A methionine lies amid the small, mostly nonpolar side chains of a helical surface on the target, the ribosomal-processing cysteine protease Prp from Selenomonas. A 75-residue minibinder meets this surface with its first and third helices.

Target sequence: MVRYRFTERRGRAYMRITGHASEDGAPAGQNIVCAAISAVADMVYAGCTHFDKSAEVKEAAGDMFVSCRLMAETRGIMQAARLELSRIEEKYPYCFEGGLRNEGQDDQAL

Starting binder: DEEESASVAALLIRALRAIIDALLDSKEGGEEEDSEKSKEEALSSLEQLIEEAKDNPDAEALLKQIKNIFLRIVQ

Predicted complex (target, then binder):
Amino acid sequence: MVRYRFTERRGRAYMRITGHASEDGAPAGQNIVCAAISAVADMVYAGCTHFDKSAEVKEAAGDMFVSCRLMAETRGIMQAARLELSRIEEKYPYCFEGGLRNEGQDDQAL
Amino acid sequence: DEEESASVAALLIRALRAIIDALLDSKEGGEEEDSEKSKEEALSSLEQLIEEAKDNPDAEALLKQIKNIFLRIVQ
Repeated sequence: MVRYRFTERRGRAYMRITGHASEDGAPAGQNIVCAAISAVADMVYAGCTHFDKSAEVKEAAGDMFVSCRLMAETRGIMQAARLELSRIEEKYPYCFEGGLRNEGQDDQAL
Repeated sequence: DEEESASVAALLIRALRAIIDALLDSKEGGEEEDSEKSKEEALSSLEQLIEEAKDNPDAEALLKQIKNIFLRIVQ
């Protein structure tokens, strides 16, 4: 299952996506969710590193992370990514672990 | 400067939406023909975005990178 979180703290923006859309032998529909999540993550990587050359990117099996300066462009990219992840979750809610509240800066503990 | 940066970000956001639309649409009640049409529509949108960015080499290169990401995903 997948969890995603977006936060903004002290002038930086963060995205973290953890878990897997499926365990072993998943149906083809769960492969689509993995592909869509990977596309979102890769585009956030490309966009945020374009606007902030010091952006931090970590990519591992089941753990995708971006940290960058908070600016109009990186905020817009992150907000779009969150919306797209929420659209994926709406169609495939059984692939996600309860990213119920990905709002605000202070109501999330990581 | 700031307007150009916002335009680049807007192009990226449009590219993201086009890719996700294609990926989510490719199996929703569709057959192989519908899946291929969704992929073709996304590629056409990405090519249009690249053309819109032709006067901005950094944006054009970035959008081409994104098109390549999409092509690897759908192969």

All structures and effects here are computed, and none has experimental confirmation. Each candidate mutates the running best, initially the starting binder.

## Candidate 1

Would swapping in A6K be an upgrade for predicted binding? No, more of a wash. On helix 1, alanine and lysine alike only graze target E73, so the added charge finds no steady partner.

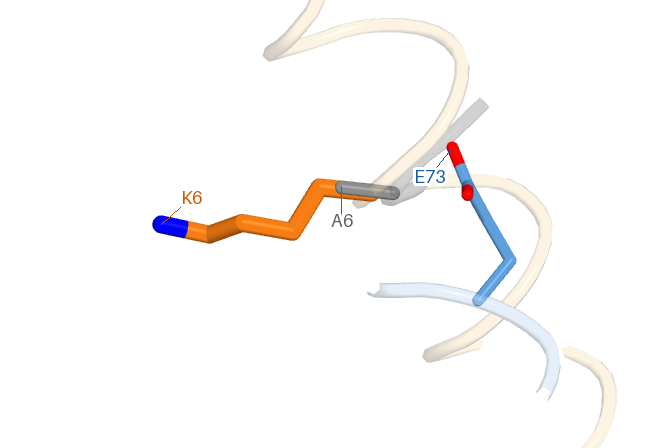
A6K beside target E73, with the old side chain gray, the new one orange and the target blue. These views use one predicted model apiece and draw its polar contacts as dashes; the text follows the consensus of the predictions, so the two can differ.

## Candidate 2

Is I73K predicted to harm binding? No, it looks beneficial and becomes the running best. On helix 3, isoleucine rested against target A39, whereas lysine lies against target S38 and forms salt bridges with D42 and E59. These acidic neighbors plausibly suit a positive charge, though the change in side-chain shape may also matter.

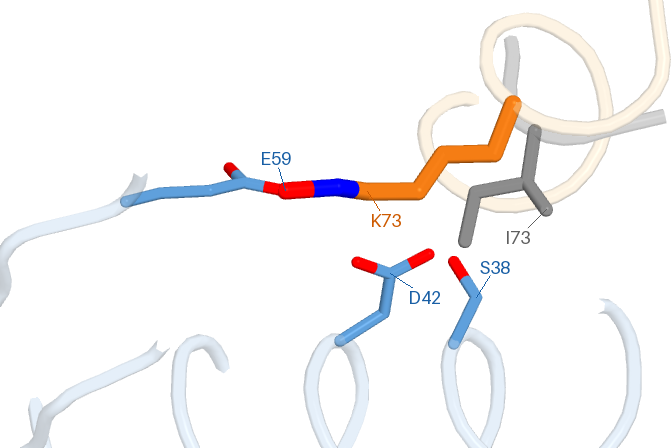
I73K with target S38, D42 and E59, the old binder overlaid on the new pose.

## Candidate 3

Tighter or looser predicted binding after Q65D? Looser, so it is dropped. The helix 3 glutamine brushed target A46, while aspartate keeps no steady contact and may be too short to reach.

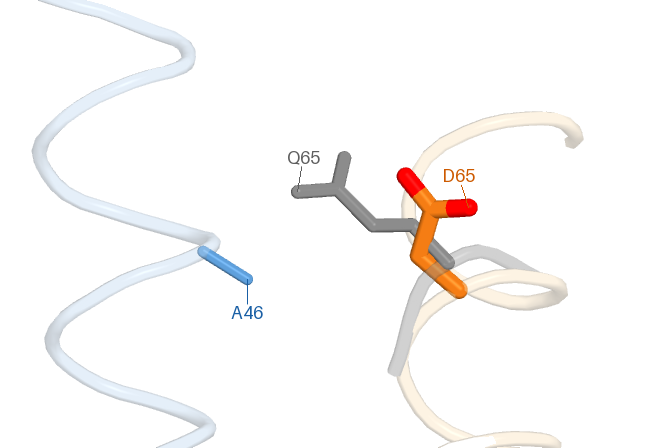
Q65D near target A46.

## Candidate 4

With S5Q, would the model suggest a stronger or weaker binder? Neither, and serine stays. This helix 1 position trades contact with target E73 for target F51, apparently an even exchange.

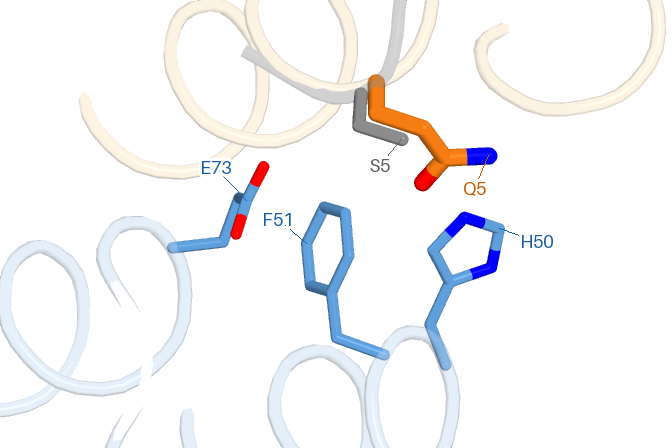
S5Q near target H50, F51 and E73.

## Candidate 5

Are I13M and L16K together tolerated without loss of predicted affinity? No, much is lost, and both are discarded. On helix 1, I13 touched target G76, I77 and A80, and L16 touched target V40, M43, A80 and E84. The mutant has no reliable pose. Burying lysine's charge among mostly nonpolar groups is a likely cause, but neither mutation is isolated.

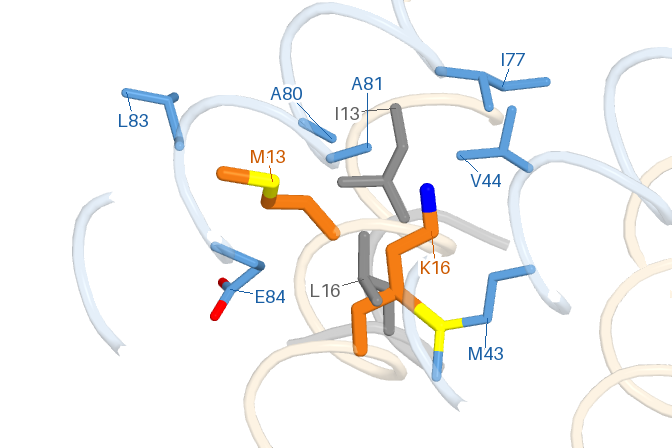
L16K and I13M with target M43, V44, I77, A80, A81, L83 and E84.

## Candidate 6

How do A9V, K27G and I66A change modelled binding? They boost it greatly, and all carry forward. Binder position 9 shifts from target F51 and E73 to G76, whose lack of a side chain may leave room for valine. Position 27, also on helix 1, skims target I32 instead of Y92.

On helix 3, the smaller A66 still touches target M43, and binder I69 gains target A39 and M43, while binder I13 loses G76. The helices may be settling differently, but no single mutation can take the credit.

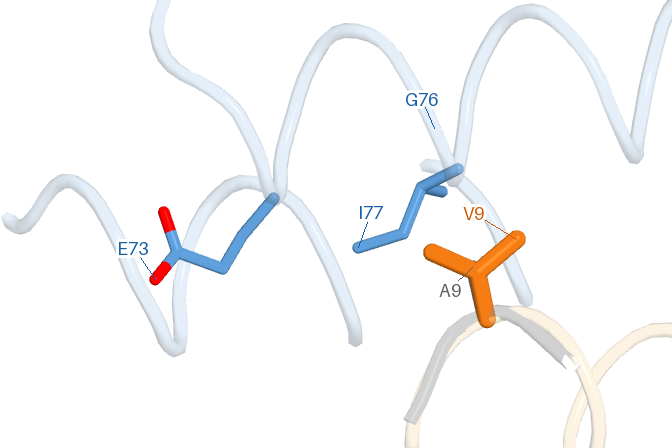
A9V with target E73, G76 and I77, the old binder overlaid on the new pose.

## Candidate 7

Would L24Y, A66V and K73Y be a predicted upgrade? No, a large downgrade, and none is kept. Binder L24, on helix 1, had touched target I32 and Y92, and binder A66 had touched M43. Binder K73 had a hydrogen bond to target S38 and a salt bridge to D42. With three larger side chains, no dependable pose emerges. Crowding is plausible, but the culprit is unclear.

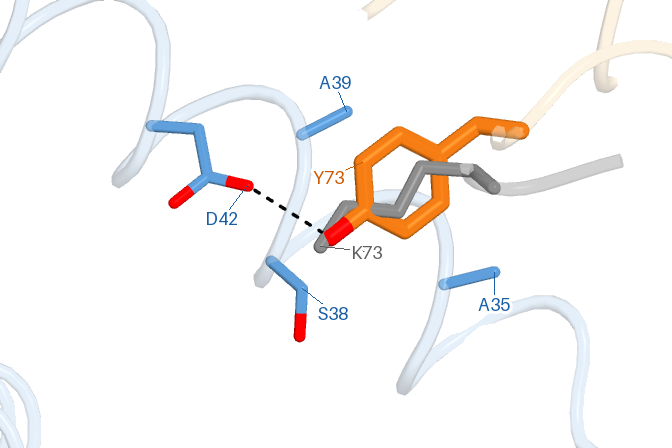
K73Y with target A35, S38, A39 and D42.

## Candidate 8

Is I20V expected to harm binding? No, it looks neutral, and isoleucine stays. The shorter valine on helix 1 keeps target I88 but loses A36 and V40, suggesting some slack in this nonpolar patch.

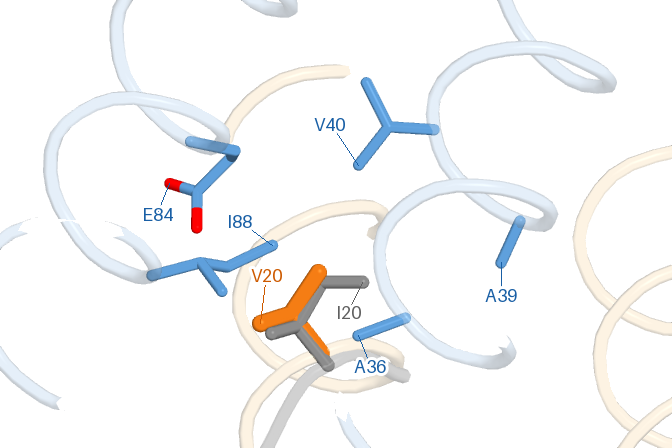
I20V with target A36, A39, V40, E84 and I88.

## Candidate 9

Tighter or looser in the model after A61T? Neither, really, so it is set aside. On helix 3, threonine rests against target H50, which alanine only brushed, but the added contact brings no clear gain.

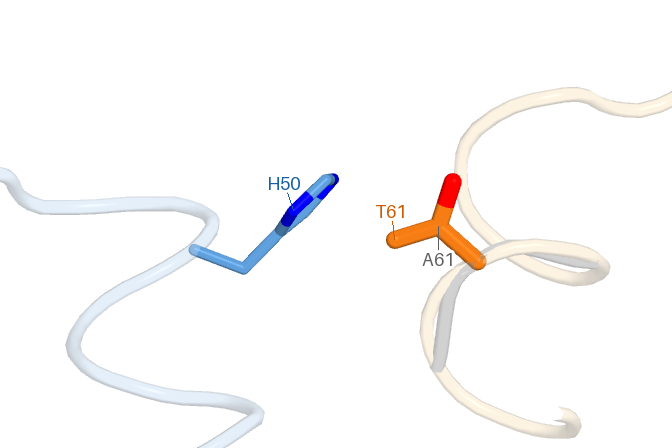
A61T beside target H50.

## Candidate 10

Do L12W and L24Y make a stronger or weaker predicted binder? It is comparable, and the running best stands. On helix 1, W12 keeps leucine's contacts with target M43 and I77 and adds a hydrogen bond to the M43 backbone. Y24 keeps target Y92, trades I32 for I88 and K91, and hydrogen-bonds to the I88 backbone. Binder L16 loses target A80.

Both rings seem to fit, so L24Y alone is unlikely to explain candidate 7.

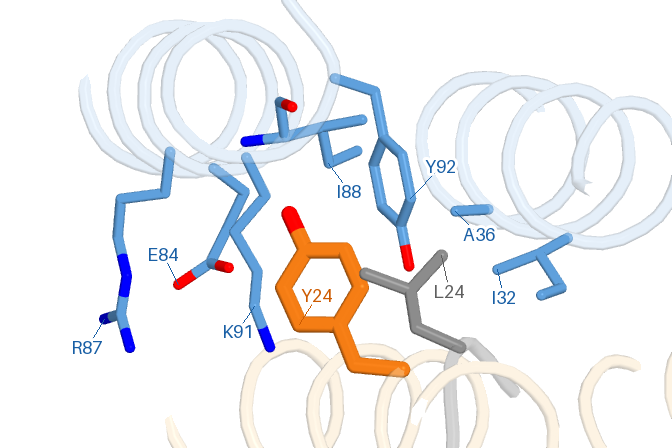
L24Y with target I32, A36, E84, R87, I88, K91 and Y92.

## Candidate 11

Are S5R, V8L and V9L tolerated without loss of computed affinity? Yes, it is about unchanged, and none is adopted. Binder position 5 keeps target E73 and adds A72, while positions 8 and 9 retain target F51 and G76, respectively. Binder L62 loses target A46. This end of helix 1 seems to accept extra bulk without rewarding it.

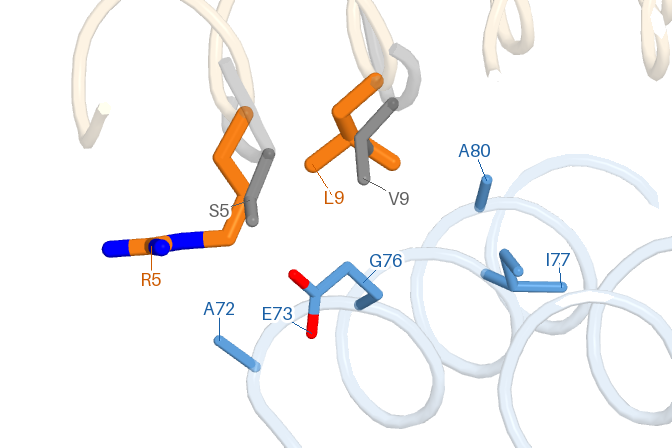
V9L and S5R with target A72, E73, G76, I77 and A80.

## Candidate 12

What does Q65E do to predicted binding? It leaves it much as is, and glutamine stays. Contact with target A46 weakens but survives. Since glutamate shares aspartate's charge, the earlier Q65D loss may owe more to length, although the background has since changed.

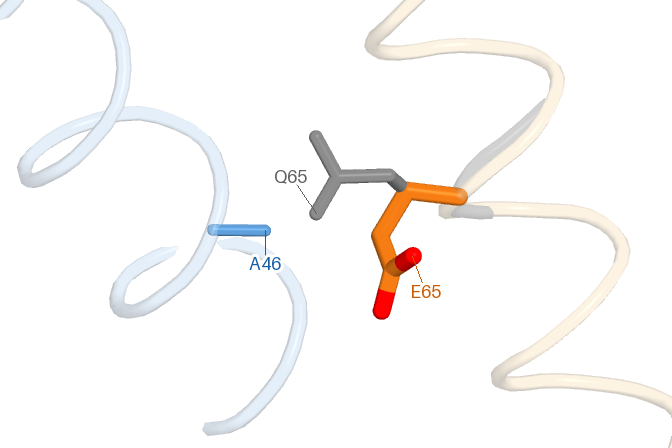
Q65E near target A46.

## Candidate 13

Would K73L be an upgrade in the model? No, roughly a wash, so lysine remains. Leucine keeps target A39 but gives up the bonds to S38 and D42. Elsewhere, binder L23 gains target A35 and binder E28 gains target K91, perhaps compensating. The salt bridge therefore appears dispensable.

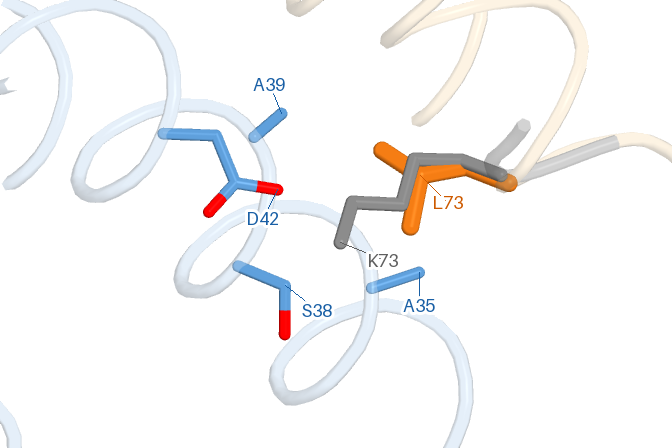
K73L with target A35, S38, A39 and D42.

## Candidate 14

Are V9A and L16R predicted to be harmful? Yes, severely, and both are dropped. Binder V9 had covered target G76, and binder L16 had met target V40, M43, A80 and E84. Now no trustworthy pose remains. Alanine at position 9 was compatible with the starting pose, so suspicion again falls on a charge at 16, without proof.

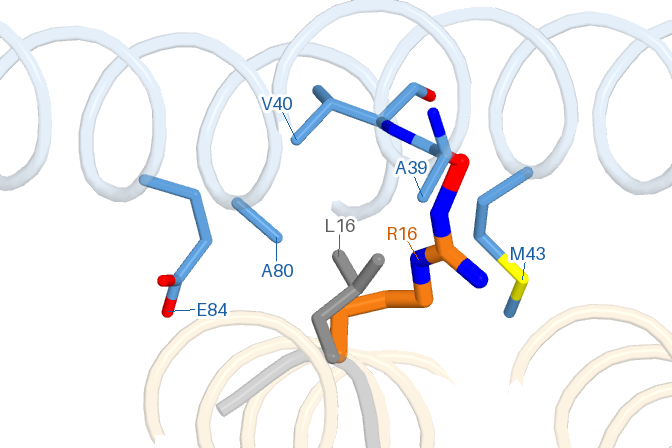
L16R with target A39, V40, M43, A80 and E84.

## Candidate 15

Tighter or looser computed binding after I13A? Tighter, giving a new running best. Isoleucine pressed on target A80, which alanine merely skims, and binder L16 loses A80 too. These losses do not explain the gain, though less bulk might let helix 1 sit more comfortably.

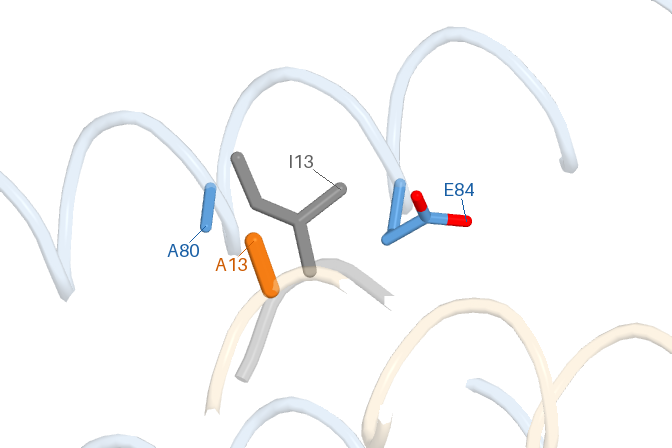
I13A near target A80 and E84.

## Candidate 16

Would D1S with A61T give a stronger or weaker predicted binder? Stronger, and both carry forward. Position 1, in the binder's terminal loop, has no steady target contact either way, while T61 again settles against target H50. Binder D21 gains a salt bridge to target R87, and binder E28 loses a hydrogen bond to target Y92. A61T alone was neutral on an earlier background, so the source of the gain is uncertain.

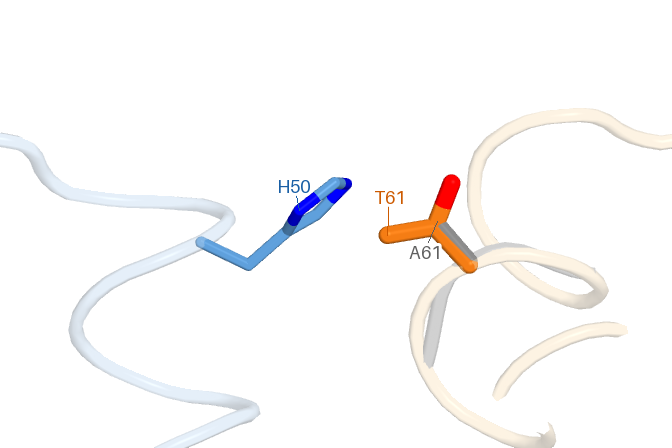
A61T against target H50.

## Candidate 17

Is I20F tolerated without loss of predicted affinity? No, the loss is large, and isoleucine stays. Phenylalanine keeps target I88 but leaves A36, V40 and E84 for R87. Binder L16 regains target A80, and binder L24 gains target I88 and a backbone hydrogen bond to K91, to no avail. Since valine was tolerated, the ring is probably too bulky for this space.

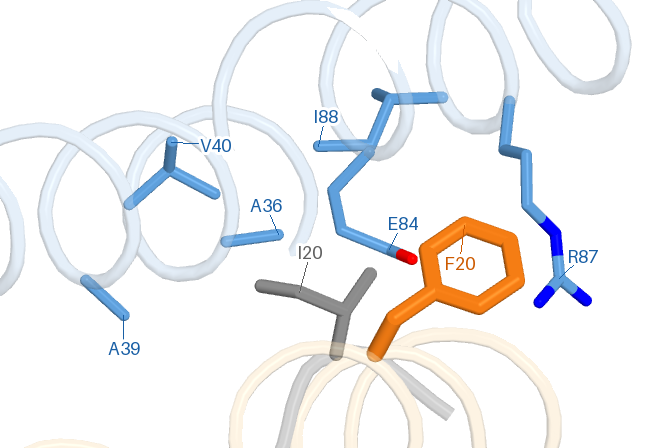
I20F with target A36, A39, V40, E84, R87 and I88.

## Candidate 18

How do I20V and V74S alter modelled binding? They leave it about the same, and neither is kept. Valine again retains only target I88. Position 74 on helix 3 makes no steady target contact before or after, and binder E28 recovers its hydrogen bond to target Y92. Shrinking position 20 again appears harmless.

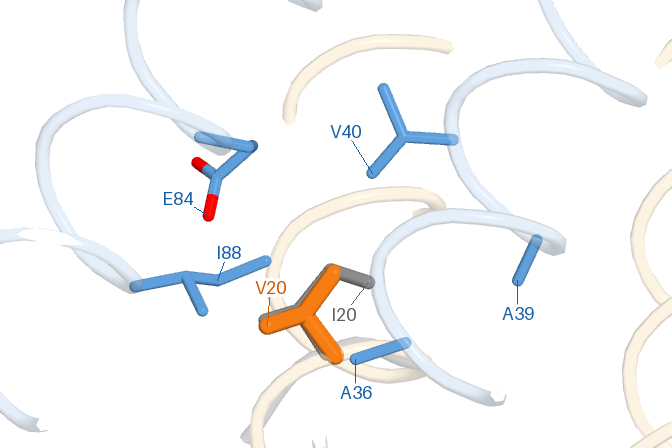
I20V with target A36, A39, V40, E84 and I88.

## What the target wants

The overall best is candidate 16, carrying D1S, A9V, I13A, K27G, A61T, I66A and I73K. It has a confidently modelled interface and is predicted to bind far better than the starting design.

Final binder: SEEESASVVALLARALRAIIDALLDSGEGGEEEDSEKSKEEALSSLEQLIEEAKDNPDAETLLKQAKNIFLRKVQ

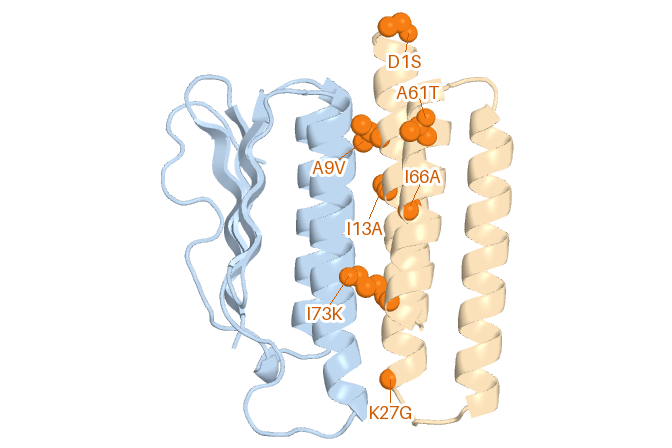
The final complex, with the target pale blue, the binder pale orange and side chains that differ from the start as orange spheres.

On helix 1, the predictions favor a nonpolar core: leucine at 16 against target V40 and M43, and isoleucine or valine at 20 against target I88. Medium aliphatic residues at 8 and 9 suit target F51 and G76, and alanine is preferred to isoleucine at 13. Positions 12 and 24 accept leucines or, tested together, aromatics. Binder R17 and D21 form salt bridges with target E84 and R87, though neither was varied.

On helix 3, binder D58, T61 and L62 gather around target H50, while A66 and I69 cover target M43. The predictions favor glutamine or glutamate at 65, and lysine at 73 near target S38 and D42, with leucine comparable there.

They argue against phenylalanine at 20, aspartate at 65 and, from paired mutations only, a positive charge at 16. Joint enlargement of positions 24, 66 and 73 also fares badly, and extra contacts alone are no guarantee of better predicted binding.